Nanobody substitutions against a bacterial cupin-domain protein

The surface covered by this nanobody consisted mostly of β-strands, with a few adjoining loops, on a bacterial protein containing a cupin domain. It presented aromatic and aliphatic side chains interspersed with charged ones. All structures and binding effects described here were predicted by computation, and none was measured in a laboratory.

Target sequence: MTDVIVTSKDDARIWMEDQEVCREYYKTDKITFGMSELQPGAVGAIDPGHAEAHEVFFCVQGEVLCYVSQDNKYYHLKEGDAMLVPQGKDHKLFNIGDVKAILTWSCAPHQ

Starting nanobody sequence: QLQLVESGGGLVQPGGSLRLSCEASGFTPGRYLPAWYRQAPGKQRELVAFIRESGVTYYADSVKGRFTISRDNAKNTVYLQMNSLRPEDTAIYYCAKMLLYDSGEVDVYWGKGTPVTVSS

Computed backbone of the complex, before any changes:
């Protein structure tokens, strides 16, 4: 891949994971990048994690709890926070705020 | 000295109702998220409901429309009204408070649990 690519929100691949709206902008051999939206009170599906990738979440708006079953722990992300999920750990997102939560997610190496 | 004491569990027939109560004591000021969990035999403990500071609520899909979480801050008490109970609702029900830190850390405080059995 040698060209600069711009992908609009409307062109991103979109799907639902429970109440989480997912948009994937890029999936290259080196990185996956996308975003998620959760309405107030919404809960996403358990994402089983990645055997060989780290995943980073960045909270653009709102706040979420992230449950990691391997740790049996919750982590709290507010606007401006980032969270690193190591390989082999799942996660489940809960919108605990009163506004739509918006997060980006990145996996590297690619899924 | 931190305590969460559940009450109101028991044996009930399918279609019946129960109201669980959880009285909290000894908690210092902070940002808490009151919640109810349940654990059926041989299964992992699962989140059933929580209530936000604003009063907005979350429910697991398996209980939506049948369960209602509420609170009375003057009594430091959180309730779970369980209607239209089904055999699959059989579990030990735990009151919980999640303390949210600015660091992103979350502490969870648990009650002792109150058993609920739904069976003919």
């Amino acid at each position: 891949m040698t060209d600069v690519i711009v992908t609009s929100k409307d062109d991103a691949r979109i799907w639902m994971e429970d109440q989480e709206v997912c948009r994937e902008y890029y999936k290259t051999d080196k990185i996956t990048f996308g975003m998620s939206e959760l309405q107030p009170g919404a809960v996403g599906a358990i994402d089983p994690g990645h055997a060989e990738a780290h995943e980073v979440f960045f909270c653009v708006q709102g706040e979420v709890l992230c449950y990691v079953s391997q740790d049996n722990k919750y982590y709290h992300l507010k606007e401006g926070d980032a969270m690193l999920v190591p390989q082999g750990k799942d996660h489940k997102l809960f919108n605990i705020g009163d506004v739509k939560a918006i997060l980006t997610w990145s996996c590297a190496p690619h899924q | 000295q931190l305590q969460l004491v559940e009450s109101g569990g028991g044996l009930v027939q399918p279609g019946g109702s129960l109201r669980l109560s959880c009285e909290a004591s000894g908690f210092t000021p902070g940002r808490y998220l009151p919640a109810w969990y349940r654990q059926a035999p041989g299964k992992q403990r699962e989140l059933v409901a929580f209530i936000r500071e604003s009063g907005v609520t979350y429910y697991a899909d398996s209980v939506k429309g049948r369960f209602t979480i509420s609170r009375d801050n003057a009594k430091n008490t959180v309730y779970l009204q369980m209607n239209s109970l089904r055999p699959e609702d059989t579990a030990i029900y735990y009151c919980a408070k999640m303390l949210l830190y600015d660091s992103g850390e979350v502490d969870v405080y648990w009650g002792k649990g109150t058993p609920v059995t739904v069976s003919s």

Residues are numbered sequentially along each chain, not by an antibody scheme. At the start, the binder's CDR3 lay along target Tyr74 to Lys78, while CDR2 covered target Val43, Phe94 and Ile96. Each mutant carried substitutions in the binder and was compared with its parent, the best design up to that point. Substitutions were carried forward only where stated.

Mutant 1. Phe50Val replaced a CDR2 ring that rested against target Ile96. Relative to the parent, it made the predicted interaction weaker. The mutant could not be placed reliably on the target, so its contacts were unknown. Valine is also hydrophobic, but was probably too short to fill the ring's space.

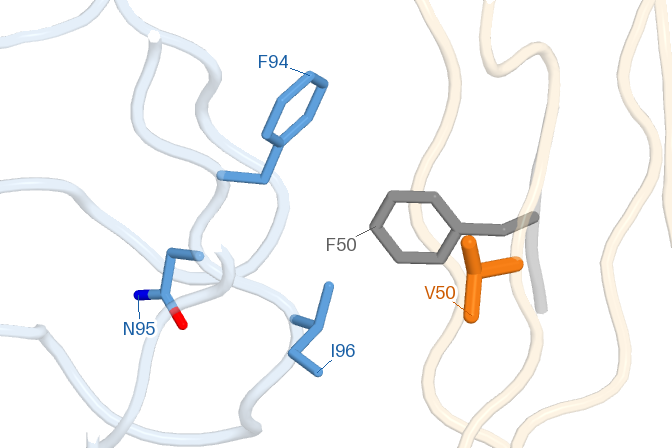
Phe50Val, with the old side chain in gray, the new one in orange and target Phe94, Asn95 and Ile96 in blue. Throughout, dashed lines are the polar contacts of just the one model drawn; the text follows the consensus of the predictions, so the two can differ.

Mutant 2. Tyr58Arg changed a CDR2 residue that lay against target Val43 and Phe94. Predicted binding after the substitution was greatly reduced. No dependable model of the complex emerged. A flexible, charged side chain was presumably a poor replacement for an aromatic ring on this nonpolar patch.

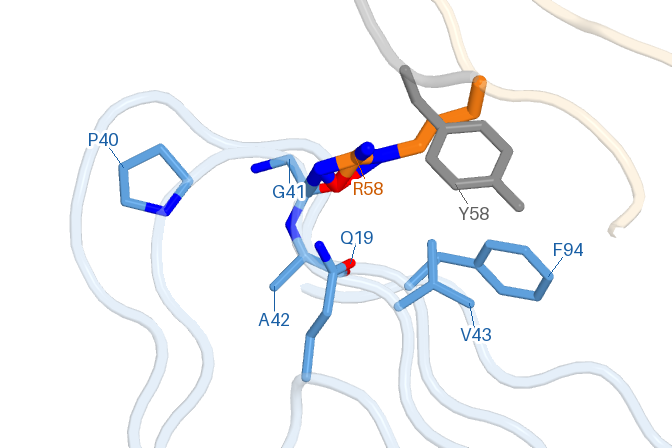
Tyr58Arg, shown with target residues including Gly41, Val43 and Phe94.

Mutant 3. Asp102Pro altered a CDR3 residue that made a backbone hydrogen bond to target Lys78. With this substitution, the nanobody was expected to bind about as before. The bond survived, suggesting that the loop could accommodate proline's restricted geometry and did not need the acidic side chain.

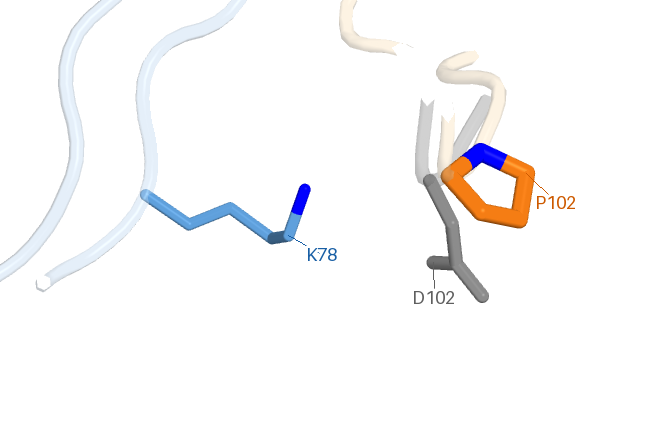
Asp102Pro beside target Lys78.

Mutant 4. Asp102Ser put a small, neutral residue at the same position, where aspartate had made the backbone bond to target Lys78. The mutant was predicted to be roughly equivalent to the parent as a binder. The bond again persisted, consistent with a contact that depended little on the side chain.

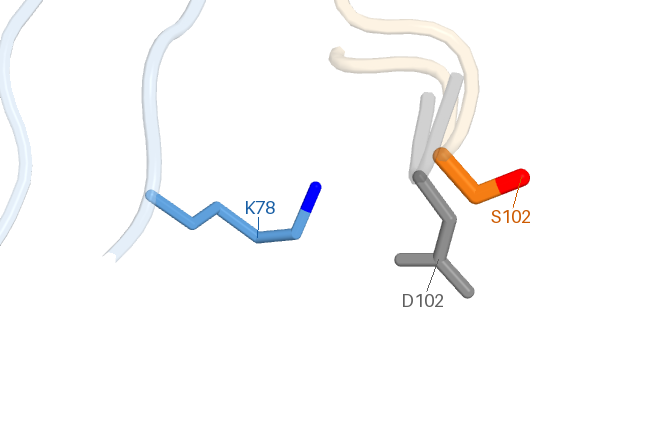
Asp102Ser beside target Lys78.

Mutant 5. Arg31Glu reversed the charge of a CDR1 residue that formed a salt bridge with target Glu63. It made the computed interaction stronger, and the mutant became the parent. Glu31 now sat near the like charge of target Glu63, and binder Met98 lost its contact with target Leu65. Both changes would ordinarily be unfavorable, so the contacts did not explain the gain.

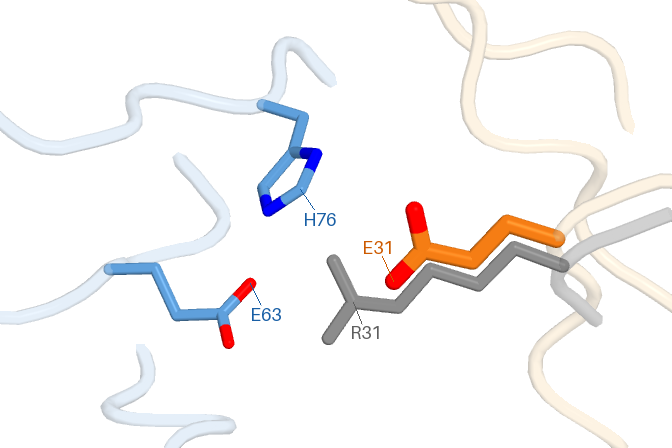
Arg31Glu with target Glu63 and His76.

Mutant 6. Leu33Phe/Val56Ala changed a CDR1 leucine that grazed target Leu65 and Ile96, and a CDR2 valine that rested on target Asp98. Modelled binding after the pair was reduced. Phe33 settled against Leu65 and Ile96, whereas Ala56 only brushed target Gly97 and Asp98. Binder Asp102 lost its bond to target Lys78, and binder Glu31 was no longer close to target Glu63. The lost packing and hydrogen bond may have outweighed the ring's new contacts, but neither substitution was tried alone.

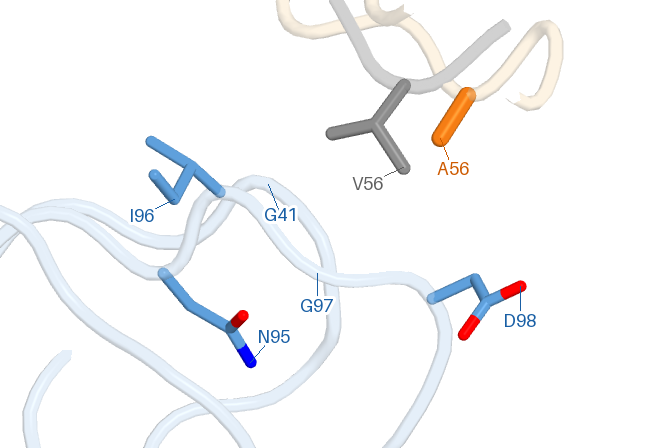
Val56Ala with target residues including Ile96, Gly97 and Asp98.

Mutant 7. Met98Val shortened a CDR3 side chain that leaned on target Tyr74. The nanobody was now predicted to bind much less readily. Its position on the target was uncertain. Methionine's long, flexible, nonpolar chain may have fitted against the tyrosine ring in a way that a short, branched one could not.

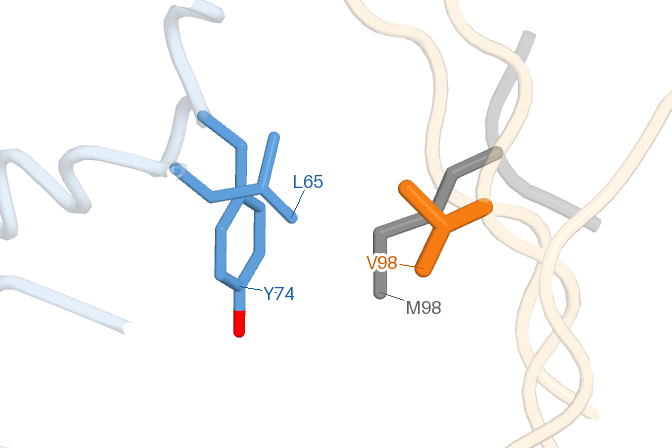
Met98Val with target Leu65 and Tyr74.

Mutant 8. Arg52Ser/Met98Arg changed CDR2 and CDR3 together. In the parent, Arg52 formed a salt bridge with target Glu63, lay against target Ile96 and hydrogen-bonded to its backbone, while Met98 contacted target Tyr74. The pair made the nanobody a far poorer binder in the prediction. No bound arrangement could be trusted. Removing the arginine's interactions and placing a charge against Tyr74 were both plausible causes, and their effects could not be separated.

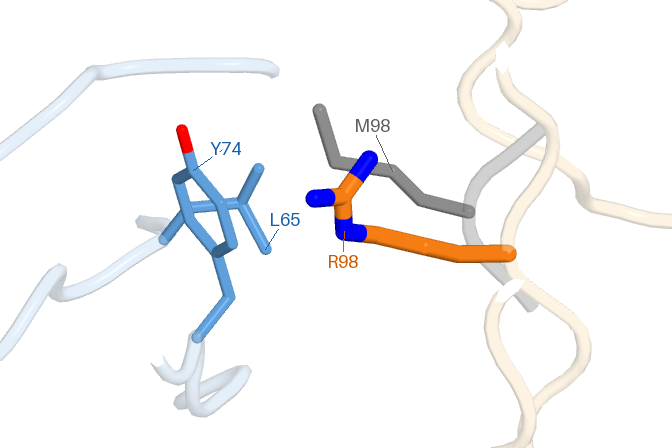
Met98Arg, laid onto the parent's pose, with target Leu65 and Tyr74.

Mutant 9. Tyr101Met/Val106Ile replaced two CDR3 residues, a tyrosine in marginal contact with target Lys78 and a valine seated on target Tyr74 and Tyr75. The computed interaction was neither appreciably stronger nor weaker than the parent's. Met101 stayed marginal, while Ile106 contacted target Leu65, Tyr74 and His76 and made a backbone-to-backbone hydrogen bond with Tyr74. Binder Leu100, Ser103 and Glu105 gained contacts with target Ile96, Asp81 and Lys73, respectively, but hydrogen bonds from binder Tyr37 to target Tyr74 and binder Asp102 to target Lys78 disappeared. The gains and losses may have cancelled.

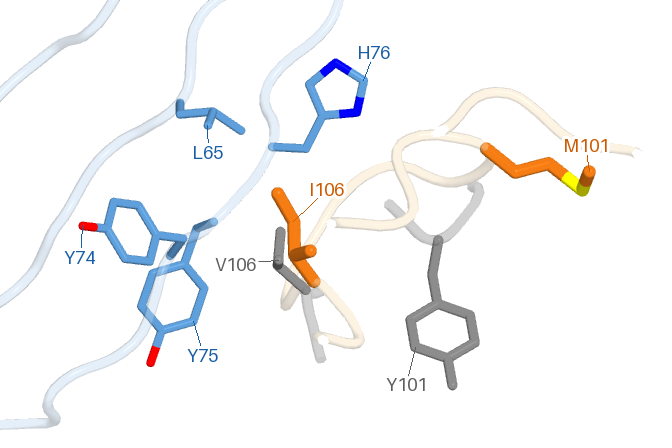
Tyr101Met/Val106Ile with target Leu65, Tyr74, Tyr75 and His76.

Mutant 10. Val106Ser placed a small polar residue where valine had rested on target Tyr74 and Tyr75. Predicted binding fell sharply. Ser106 made a backbone-to-backbone hydrogen bond with Tyr74 but lost the packing, and binder Leu100 came away from target His76. New contacts from binder Met98 to target Leu65, and from binder Glu105 to target Lys73 and Tyr75, did not compensate. The site probably needed valine's nonpolar, β-branched shape.

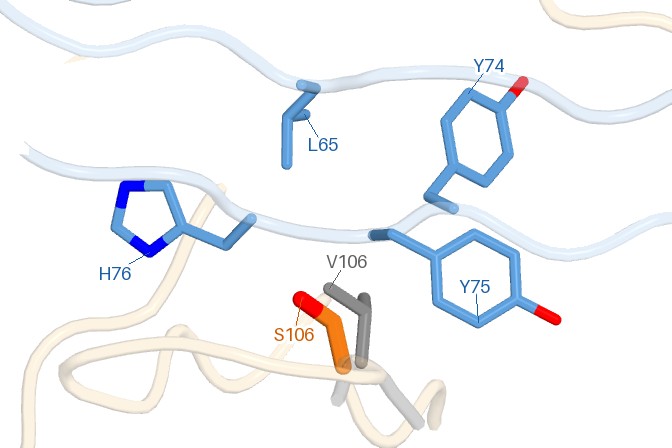
Val106Ser with target Leu65, Tyr74, Tyr75 and His76.

Mutant 11. Pro34Asp changed a CDR1 residue with no consistent target contact. The nanobody was now expected to bind more readily, and the substitution joined Arg31Glu in the parent. Asp34 made no lasting contact either, but neighboring Leu33 settled onto target Ile96, and binder Glu31 was no longer near target Glu63. The benefit was probably indirect, perhaps because removing proline let CDR1 adjust its backbone.

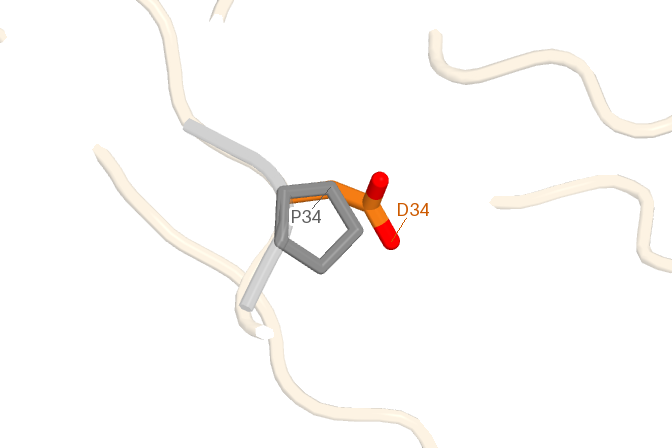
Pro34Asp, with no target residue close enough to be drawn.

Mutant 12. Leu100Tyr enlarged a CDR3 side chain that lay against target His76. Relative to the parent, the mutant was predicted to be a much poorer binder. The complex could not be modelled with confidence. Tyrosine's longer, rigid side chain may not have fitted the space beside the histidine.

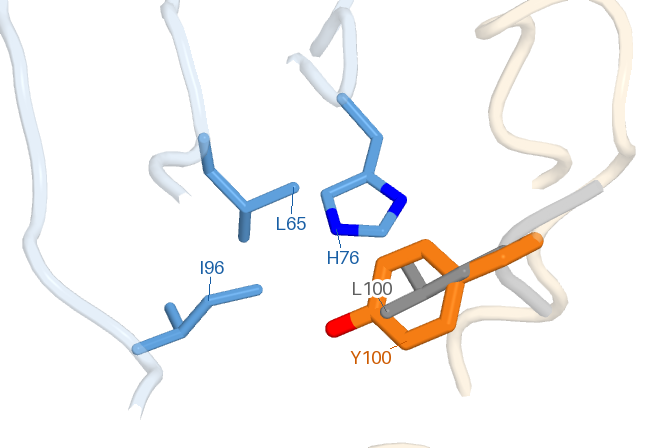
Leu100Tyr with target Leu65, His76 and Ile96.

Mutant 13. Val106Phe introduced an aromatic ring in place of the valine on target Tyr74 and Tyr75. It made the modelled interaction far weaker. There was no reliable placement from which to read contacts. Since phenylalanine is also nonpolar, size or shape was the likely problem.

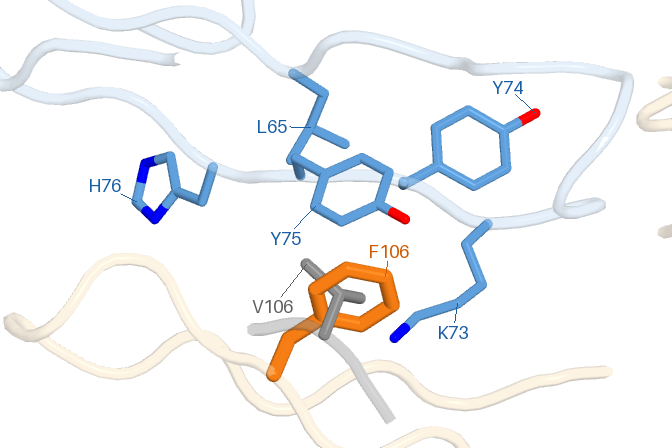
Val106Phe with target Leu65 and Lys73 through His76.

Mutant 14. Val106Leu exchanged the same valine, on target Tyr74 and Tyr75, for a side chain one carbon larger. Computed binding was greatly reduced, and the bound position was again unresolved. Isoleucine, which has the same size, had been tolerated, although alongside Tyr101Met and in an earlier parent. This pointed to a need for branching at the β-carbon, which favors an extended backbone suited to lying along a target strand. Serine, phenylalanine and leucine all lack that branch.

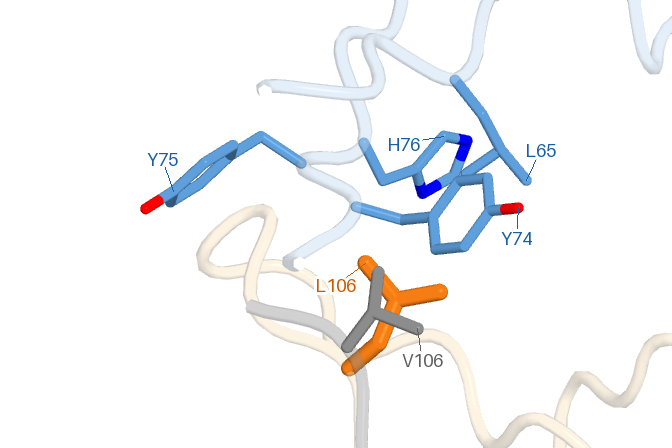
Val106Leu with target Leu65 and Lys73 through His76.

Mutant 15. Gly104Ser added a side chain to a CDR3 residue whose backbone hydrogen-bonded to that of target His76. The nanobody was predicted to bind much as before. The bond remained, and binder Leu100, Tyr101 and Ser103 gained contacts with target Ile96, His76 and Asp81, respectively. Meanwhile, binder Leu33 and Arg52 lost their packing against Ile96, as did binder Val56 against target Asp98. Closer engagement by CDR3 may have offset looser contact from the other loops.

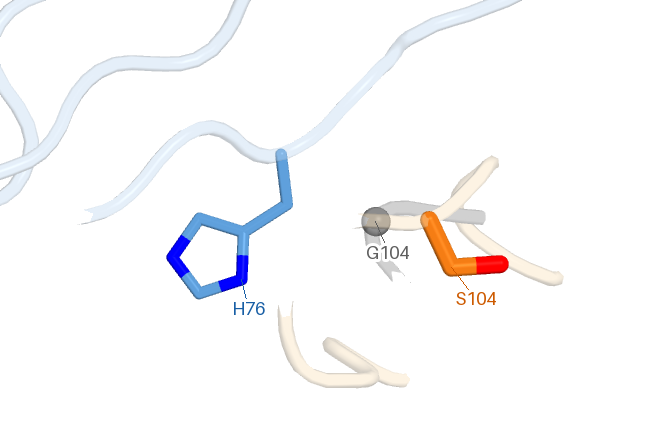
Gly104Ser beside target His76.

Mutant 16. Thr57Leu/Leu99Asp changed a CDR2 threonine that skimmed target Gly41 and a CDR3 leucine with no persistent target contact. The pair made the nanobody a better predicted binder than the parent, and both were kept. Leu57 still only skimmed Gly41, and Asp99 had no regular partner. However, binder Leu100 gained a backbone hydrogen bond to target His76 and packing against target Ile96, while binder Leu33 and Arg52 lost their packing on Ile96. The backbone bond to target Lys78 passed from binder Asp102 to Tyr101. A reseating of CDR3 may have produced the gain, but neither substitution could be credited alone.

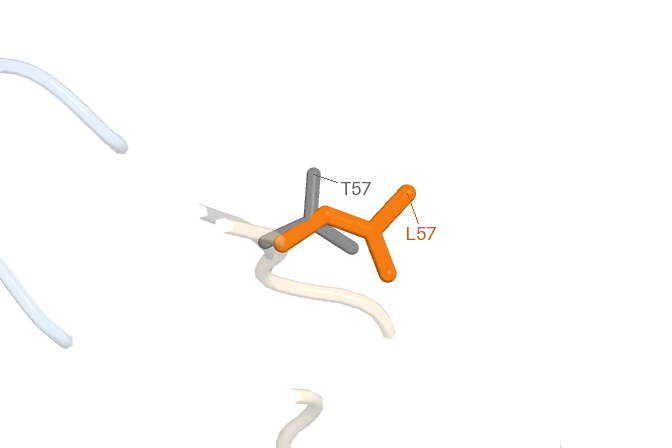
Thr57Leu, with no target residue close enough to be drawn.

The highest-ranked design of the series was Arg31Glu/Pro34Asp/Thr57Leu/Leu99Asp. It was predicted to bind far better than the starting nanobody, and its interface was modelled with confidence.

Final nanobody sequence: QLQLVESGGGLVQPGGSLRLSCEASGFTPGEYLDAWYRQAPGKQRELVAFIRESGVLYYADSVKGRFTISRDNAKNTVYLQMNSLRPEDTAIYYCAKMDLYDSGEVDVYWGKGTPVTVSS

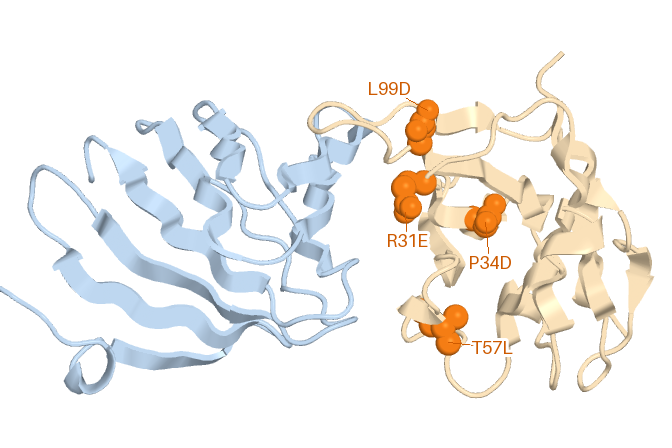
The whole final complex, with the target in pale blue, the binder in pale orange and the side chains that differ from the start as orange spheres.

Overall, the predictions favored a CDR3 running along target Lys73 to Lys78, held by backbone hydrogen bonds and closely fitted nonpolar side chains. In the binder, this meant methionine at 98 against target Tyr74, leucine at 100 against target His76 and Ile96, and valine or possibly isoleucine at 106. The final model also linked binder Ser103 to target Asp81 and binder Glu105 to target Lys73, although neither position was varied.

On the patch formed by target Val43, Phe94 and Ile96, the predictions favored aromatic rings at binder positions 50 and 58. Binder Arg52 supplied a salt bridge to target Glu63 and binder Val56 rested on Ile96, while framework Tyr37 and Leu47 covered target Tyr74 and Phe94, respectively.

The predicted gains came from outside this core, at binder positions 31, 34 and the 57/99 pair. Each included a new acidic residue, though none showed that charge was the cause. Binder positions 102 and 104, which bonded through the backbone, tolerated the replacements tried. The changes the predictions disfavored included shortening binder Phe50 or Met98, placing arginine at 58 or tyrosine at 100, and giving up the β-branch at 106.